Substitutions in an antibody Fv designed against a phage head-tail adapter protein

The target is a phage head-tail adapter protein: MRFNDVVNLLTVEVTYDDLGNPVDAKTERQVFANRMSVSTTEFYGDASNSLRPEKRFEVRTADYQDETELKHEGITYRISRTEYRGDFTRLTCERSVGDD

The starting Fv (numbered sequentially along each chain, with H: for heavy, L: for light and no prefix for the target): VH: EVQLLESGGGLVRPGGSLRLSCAASEFSVSDYDMVWVRQAPGKGLEWVSAIDQFKGVTYYADSVKSRFTISRDNSKNTLYLQMNSLRAEDTAVYYCARENDDLSAAIDLWGRGTLVTVSS VL: QSVLTQPPSVSAAPGQKVAVSCSGSSSLFGGYGISWYQQLPGTAPKLLIYDNDKRPSGIPDRFSGSKSGTSATLGITGLQTGDEADYYCGTWEYSSQADVFGGGTRLTVL

Folding the sequences together gives this model.
Amino acid sequence: MRFNDVVNLLTVEVTYDDLGNPVDAKTERQVFANRMSVSTTEFYGDASNSLRPEKRFEVRTADYQDETELKHEGITYRISRTEYRGDFTRLTCERSVGDD
Amino acid sequence: EVQLLESGGGLVRPGGSLRLSCAASEFSVSDYDMVWVRQAPGKGLEWVSAIDQFKGVTYYADSVKSRFTISRDNSKNTLYLQMNSLRAEDTAVYYCARENDDLSAAIDLWGRGTLVTVSS
Amino acid sequence: QSVLTQPPSVSAAPGQKVAVSCSGSSSLFGGYGISWYQQLPGTAPKLLIYDNDKRPSGIPDRFSGSKSGTSATLGITGLQTGDEADYYCGTWEYSSQADVFGGGTRLTVL
Repeated sequence: MRFNDVVNLLTVEVTYDDLGNPVDAKTERQVFANRMSVSTTEFYGDASNSLRPEKRFEVRTADYQDETELKHEGITYRISRTEYRGDFTRLTCERSVGDD
Repeated sequence: EVQLLESGGGLVRPGGSLRLSCAASEFSVSDYDMVWVRQAPGKGLEWVSAIDQFKGVTYYADSVKSRFTISRDNSKNTLYLQMNSLRAEDTAVYYCARENDDLSAAIDLWGRGTLVTVSS
Repeated sequence: QSVLTQPPSVSAAPGQKVAVSCSGSSSLFGGYGISWYQQLPGTAPKLLIYDNDKRPSGIPDRFSGSKSGTSATLGITGLQTGDEADYYCGTWEYSSQADVFGGGTRLTVL
């Protein structure tokens, strides 16, 4: 367990273009993270609508504000599961099937 | 079986050097954070050093920093501890050990240990 | 650096139960959970309990763990003479990025 990685937690805010149309803007907040192994023992019996885990991280709970996406090494991931464990929160990250 | 086997301990004079080796069987050292833990005679367990699974970044207890170097050779599936400028207080049994992420970083595998004695 | 505190010794008779305590700072106890290790005389440590109260495969259920606040307890029921050993609590500390161990508790079965 070593917090020697970084992730950018993404927040989506609605802004407006020059024509008044709503536009989603993503802001990034960099936090330290511990990258964890992706366990093959975490098996879902019915995985038809679930994304497979690609990466797992822990961040400090104080650094996590219920974001649904993060960027790691230039790639954006969806946070599909969170587990709050006191001072640390585990984030299970997956790519969307439609975003290959 | 899944195991760790240390070697390279022995008697050395103060200021001397030793290199400890730890051979892993039936798992890859690159799949876990690997650590060295020592135990002086009649004393408790003391963490010494770690090497990170993903980035290979190294960490050291203040008592050994700049004198000890942890490394791994993935092609030989072996963890190393290079110990330089040894002092009497470095006398201990040195354990190679494995942290397991699925067990909340608990150390789920220990080697049998190798004795290092630093004496004039 | 933070310290995990254990009593130096505990004892109980065969067949009885015993508890080994471990205490420390809120920062240590807010992290990755408490592990417990058994060290039989002349051997390497062995993991008994991880994540406060979980047993790895092969550890009998007469070994149990619990955590409350900044205190953790290893419970052993049905004591056997083979349980005579040193017991260490441990955890991972964020501030040092290191494993931290208690000073150890010697269990005598008499």

All structures and outcomes here are computed predictions, and no binding has been measured.

1. The first round tests L:Y32L/L:W92L. L:Tyr32 lies against Met1, Phe3 and Phe88 and hydrogen-bonds to Glu58, while L:Trp92 covers Met1 through Phe3 and bonds to the Met1 backbone. The modelled complex seems about as tightly bound, so the starting design remains the template, the best design so far. Both leucines still touch Met1, but their positions lose Phe3 and the hydrogen bonds. Gains elsewhere, including a bond from H:Asp52 to Asn4, may compensate.

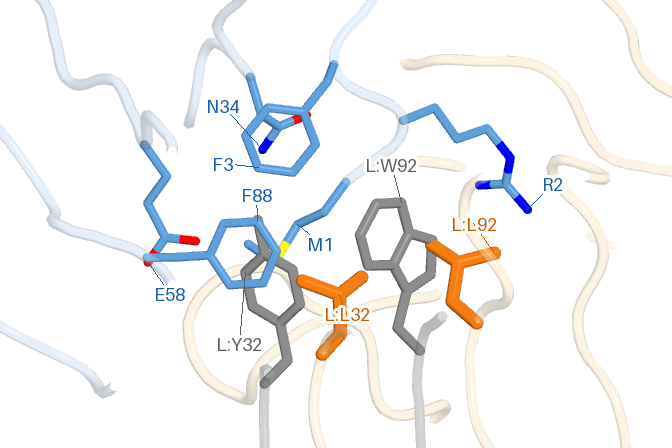
L:Y32L/L:W92L, with old side chains in gray, new ones in orange, and target residues including Met1, Phe3 and Glu58 in blue. Dashes in these pictures mark polar contacts in a single prediction; a bond that most other predictions lack is treated as absent in the text.

2. H:D52A/L:G31P replaces an aspartate that grazes Arg2 and Asn4 and a glycine that grazes Arg85 and Phe88. Predicted affinity falls, and the template stands. No reliable pose emerges, so contacts cannot explain the loss, although proline may restrict a loop that needs glycine's flexibility.

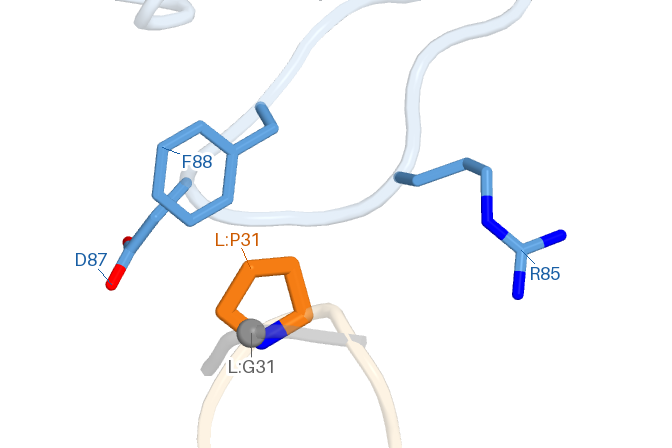
L:G31P with target Arg85, Asp87 and Phe88.

3. H:D52N/L:G30L changes the same aspartate along with L:Gly30, whose backbone bonds to that of Asp87. The prediction suggests little change in affinity, and the template is kept. H:Asn52 hydrogen-bonds to Asn4, whereas L:Leu30 only brushes Asp87, so gain and loss may cancel.

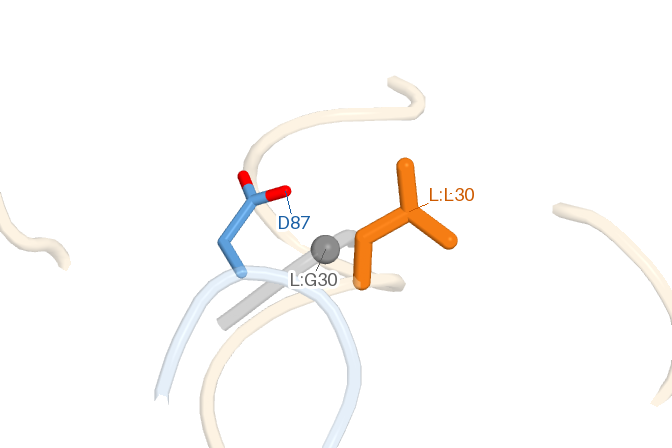
L:G30L with target Asp87.

4. H:V57L/L:Y32L enlarges a valine that scarcely reaches Asn4 and again replaces the tyrosine bonded to Glu58. The pair is predicted to reduce affinity and is set aside. H:Leu57 now rests on Asn4, but L:Leu32 loses Phe3 and Glu58, and bonds to the backbones of Ser37 and Phe3 disappear elsewhere. The added packing probably cannot repay these losses.

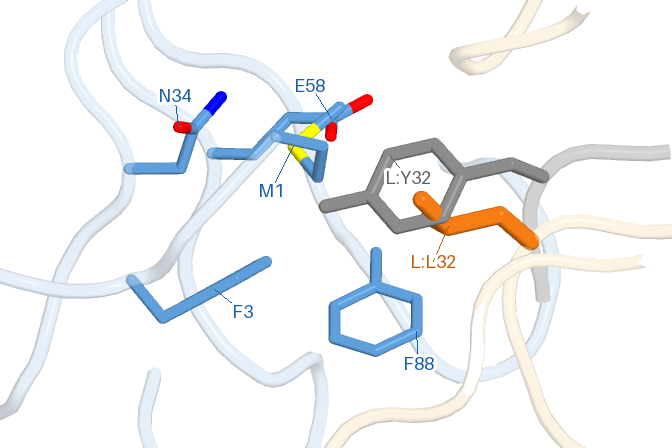
L:Y32L with target Met1, Phe3, Glu58 and Phe88.

5. H:D102E/L:W92L lengthens an aspartate salt-bridged to Arg56 and replaces the tryptophan covering Met1 through Phe3. Computed affinity is higher, and this variant becomes the template. H:Glu102 bridges Arg90 as well as Arg56, despite approaching the like-charged Glu42, and L:Leu92 retains Met1 and Arg2. Glutamate's longer reach is a plausible cause, though neither substitution is tested alone.

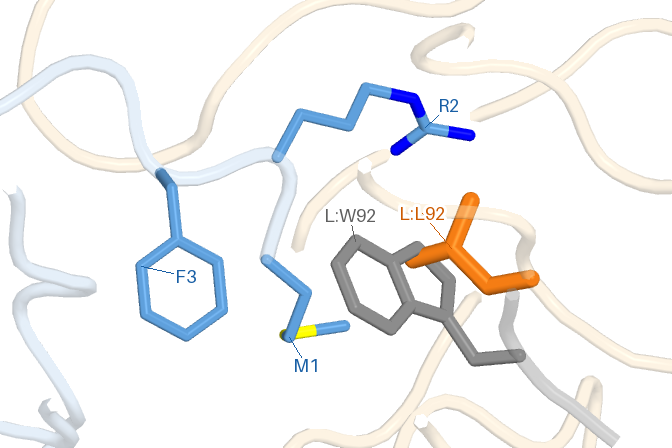
L:W92L with target Met1, Arg2 and Phe3.

6. H:E99D/H:D101G alters the heavy chain's CDR3 loop. H:Glu99 touches Met1 and pairs with Arg2, while H:Asp101 lies against Met1 and Met36 and hydrogen-bonds to Ser37 and Arg90. The change seems to hurt predicted binding badly and is dropped. The complex cannot be placed with confidence. A shorter acid may struggle to reach Arg2, and glycine offers no side chain to Ser37.

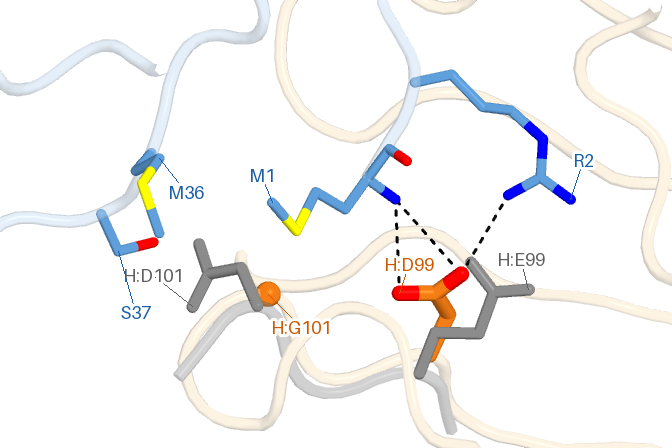
H:E99D/H:D101G with target Met1, Arg2, Met36 and Ser37.

7. H:D52S/H:E102G replaces the aspartate now bonded to Asn4 and the glutamate bridging Arg56 and Arg90. The modelled complex seems far more loosely bound, leaving the template unchanged. Its geometry is uncertain, but glycine cannot form salt bridges, which likely contributes.

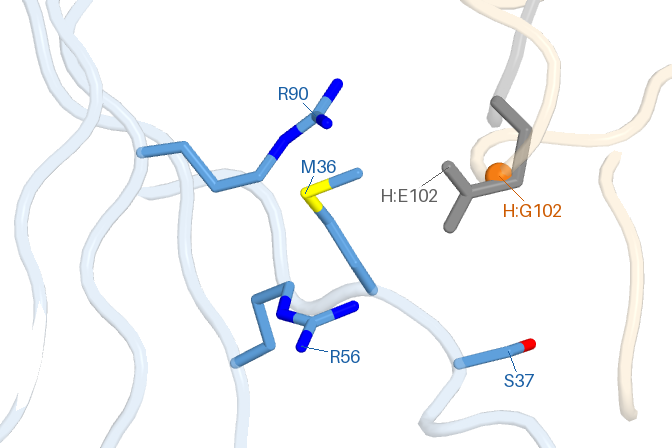
H:E102G with target Met36, Ser37, Arg56 and Arg90.

8. H:V35Q/H:D101V changes a valine in faint contact with Arg2 and the aspartate that holds Ser37. Predicted affinity falls steeply, and neither substitution is kept. There is no dependable pose to inspect. Valine cannot reproduce aspartate's side-chain hydrogen bonding, and glutamine may fit poorly at the usually buried H:35.

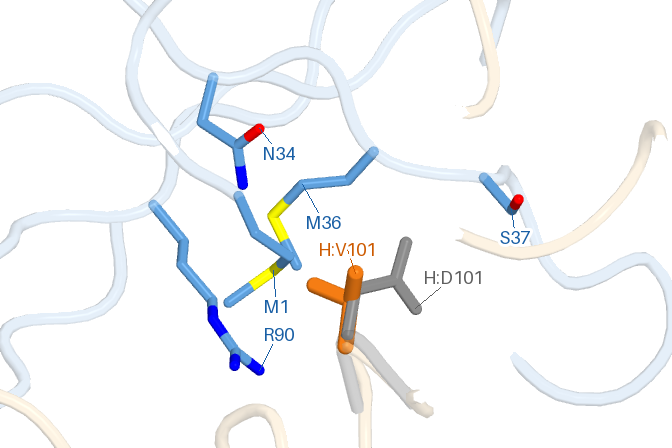
H:D101V with target Met1, Met36, Ser37 and Arg90.

9. Next comes L:Y32L/L:Q97N. In this template L:Tyr32 touches Phe88 and bonds to Asn34, Glu58 and the Met1 backbone, while L:Gln97 holds Arg2 through packing and a backbone bond. The prediction points to an affinity loss, so the template stays. L:Asn97 keeps Arg2 and adds a bond to the Phe3 backbone, but L:Leu32 rests only on Phe3. Losing the tyrosine's polar network is the likelier cost.

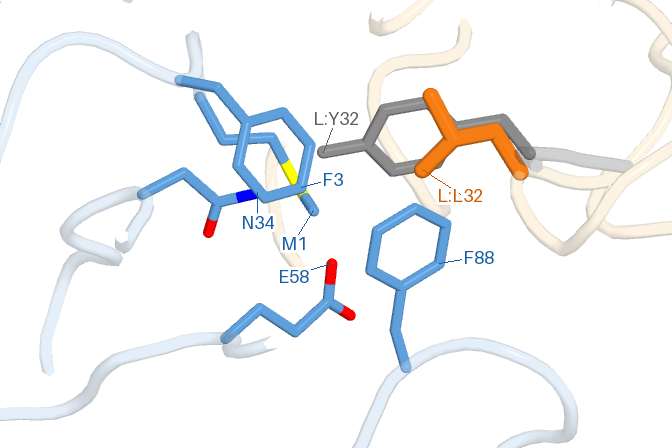
L:Y32L with target Met1, Phe3, Asn34 and Glu58.

10. H:V35Q/H:A105L alters the valine near Arg2 and an alanine that sits against Met1. The pair is predicted to be strongly affinity-reducing and is discarded. No trustworthy pose results. Leucine may crowd Met1, but H:Gln35 also appears in round 8 and could itself be responsible.

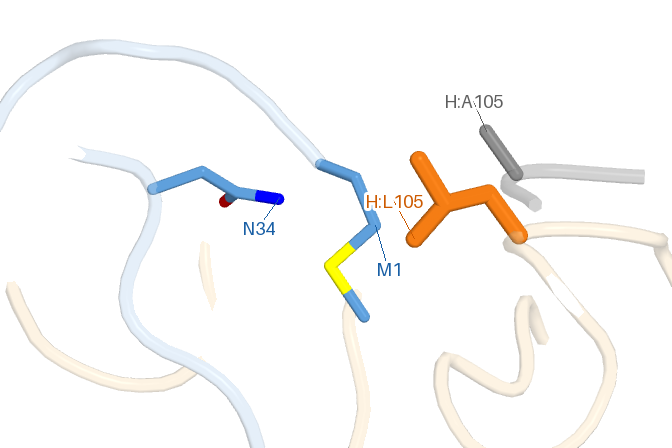
H:A105L with target Met1 and Asn34.

11. H:F54E/H:D101R replaces a ring lying on Arg35 and Met36 and reverses the charge of the aspartate bonded to Ser37. Computed affinity is far lower, and the template is retained. The binding geometry is unresolved. Glutamate probably sacrifices the ring's packing, while arginine would bring bulk and positive charge near Arg90.

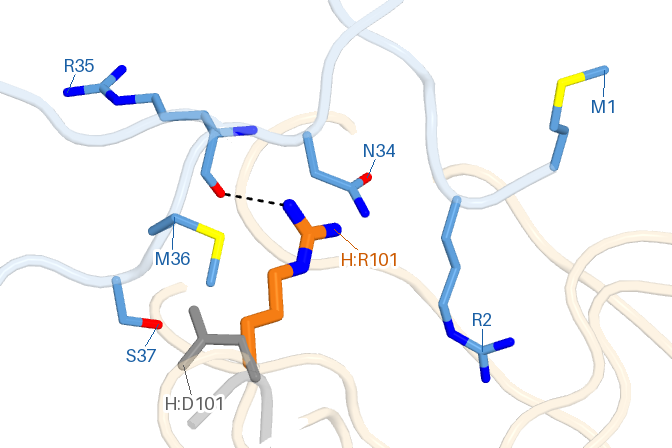
H:D101R with target Met1, Arg35, Met36 and Ser37.

12. H:D101E/L:Q97H lengthens that same aspartate and replaces the glutamine beside Arg2. The change seems to help predicted binding, and the variant becomes the template. H:Glu101 preserves the aspartate's contacts and adds packing against Ser37, H:Gln53 regains a bond to Ser37, and L:His97 holds Arg2 as glutamine did. A closer fit around Ser37 may explain the gain, although the substitutions' shares cannot be separated.

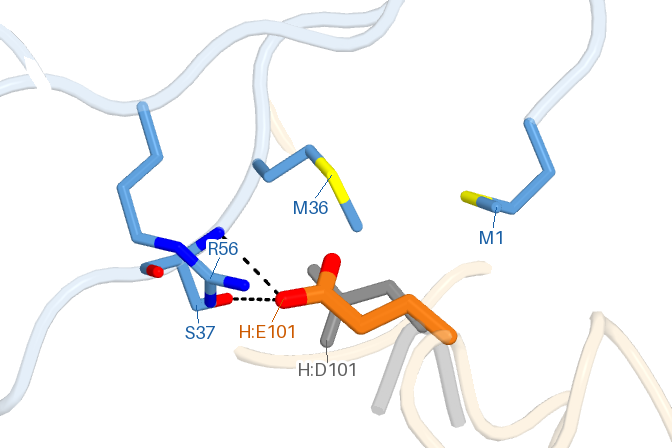
H:D101E with target Met1, Met36, Ser37 and Arg56.

13. H:A50T/L:Y94A changes an alanine that just reaches Arg2 and a tyrosine that lies against Phe3, Arg60 and Phe88 and bonds to Arg60. The modelled complex seems much more loosely bound, and the pair is rejected. H:Thr50 gains packing and a hydrogen bond with Arg2, but L:Ala94 retains only Phe3. Removing the broad aromatic surface probably outweighs the new contacts.

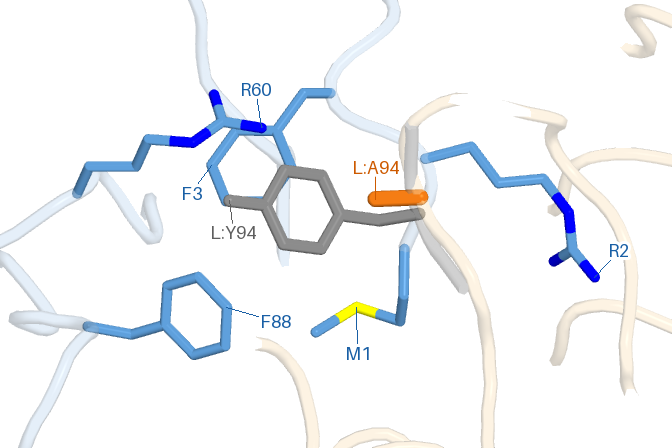
L:Y94A with target Phe3, Arg60 and Phe88.

14. H:Y59V/L:H97F replaces a tyrosine that rests on Arg2 and bonds to Asn4, together with the histidine beside Arg2. Predicted affinity drops sharply, so the template holds. L:Phe97 adds contact with Met1 and Phe3, but H:Val59 loses Asn4 and hardly meets Arg2. The short valine seems the likelier source of the loss.

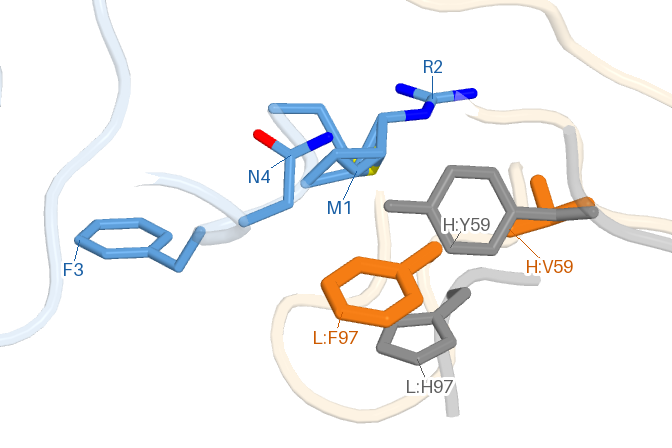
H:Y59V/L:H97F with target Met1, Arg2, Phe3 and Asn4.

15. H:E101D/L:Y32L shortens the glutamate lying against Ser37 and replaces the tyrosine bonded to Met1, Asn34 and Glu58. The prediction signals a large affinity loss, and neither substitution is adopted. H:Asp101 keeps its hydrogen bonds but loses the Ser37 packing, while L:Leu32 touches Met1 and Phe88 without hydrogen bonding. L:Lys54 also approaches the like-charged Arg85. These costs may add together.

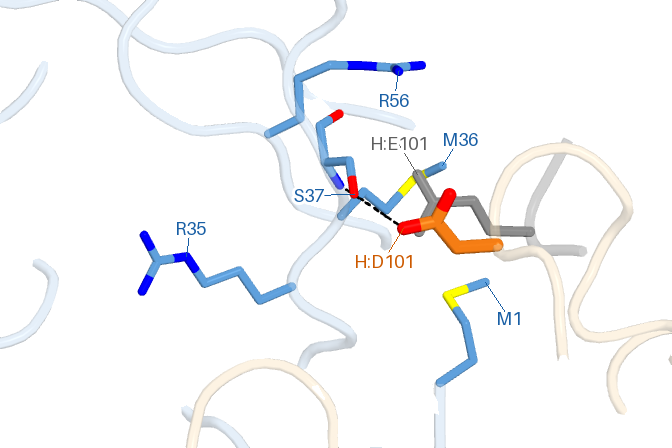
H:E101D with target Met1, Met36, Ser37 and Arg56.

The best design is the template from round 12, carrying H:D101E/H:D102E/L:W92L/L:Q97H. It is predicted to bind far better than the starting Fv, with moderate confidence in the modelled interface.

Its sequence: VH: EVQLLESGGGLVRPGGSLRLSCAASEFSVSDYDMVWVRQAPGKGLEWVSAIDQFKGVTYYADSVKSRFTISRDNSKNTLYLQMNSLRAEDTAVYYCARENEELSAAIDLWGRGTLVTVSS VL: QSVLTQPPSVSAAPGQKVAVSCSGSSSLFGGYGISWYQQLPGTAPKLLIYDNDKRPSGIPDRFSGSKSGTSATLGITGLQTGDEADYYCGTLEYSSHADVFGGGTRLTVL

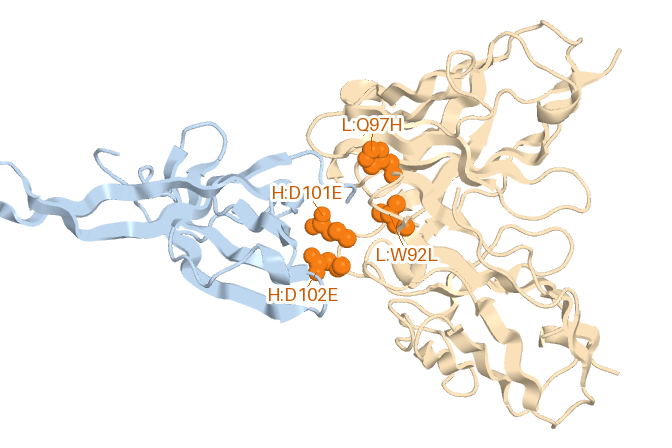
The final complex, with the target in pale blue, the Fv in pale orange and side chains that differ from the start as orange spheres.

The predictions favor a binder that surrounds the target's N-terminal residues and meets its arginines with acids. H:Asp33, H:Glu99 and L:Asp99 pair with Arg2. Glutamate appears preferable to aspartate at H:101, where it fits against Met1, Met36 and Ser37, and at H:102, where it reaches Arg56 and Arg90. Tyrosines combine packing with hydrogen bonding at L:32 (Met1, Asn34, Glu58), L:94 (Phe3, Arg60, Phe88) and H:59 (Arg2, Asn4). H:Phe54 covers Arg35 and Met36, the small H:Ala105 and nonpolar L:Leu92 sit against Met1, and L:His97 lies along Arg2.

Because every round pairs its substitutions, preferences at single positions remain inferences. With that caution, the predictions argue against removing or reversing the heavy CDR3 charges, trading the interface tyrosines for aliphatic residues, or introducing bulk at H:105, glutamine at H:35, an acid at H:54 or proline at L:31.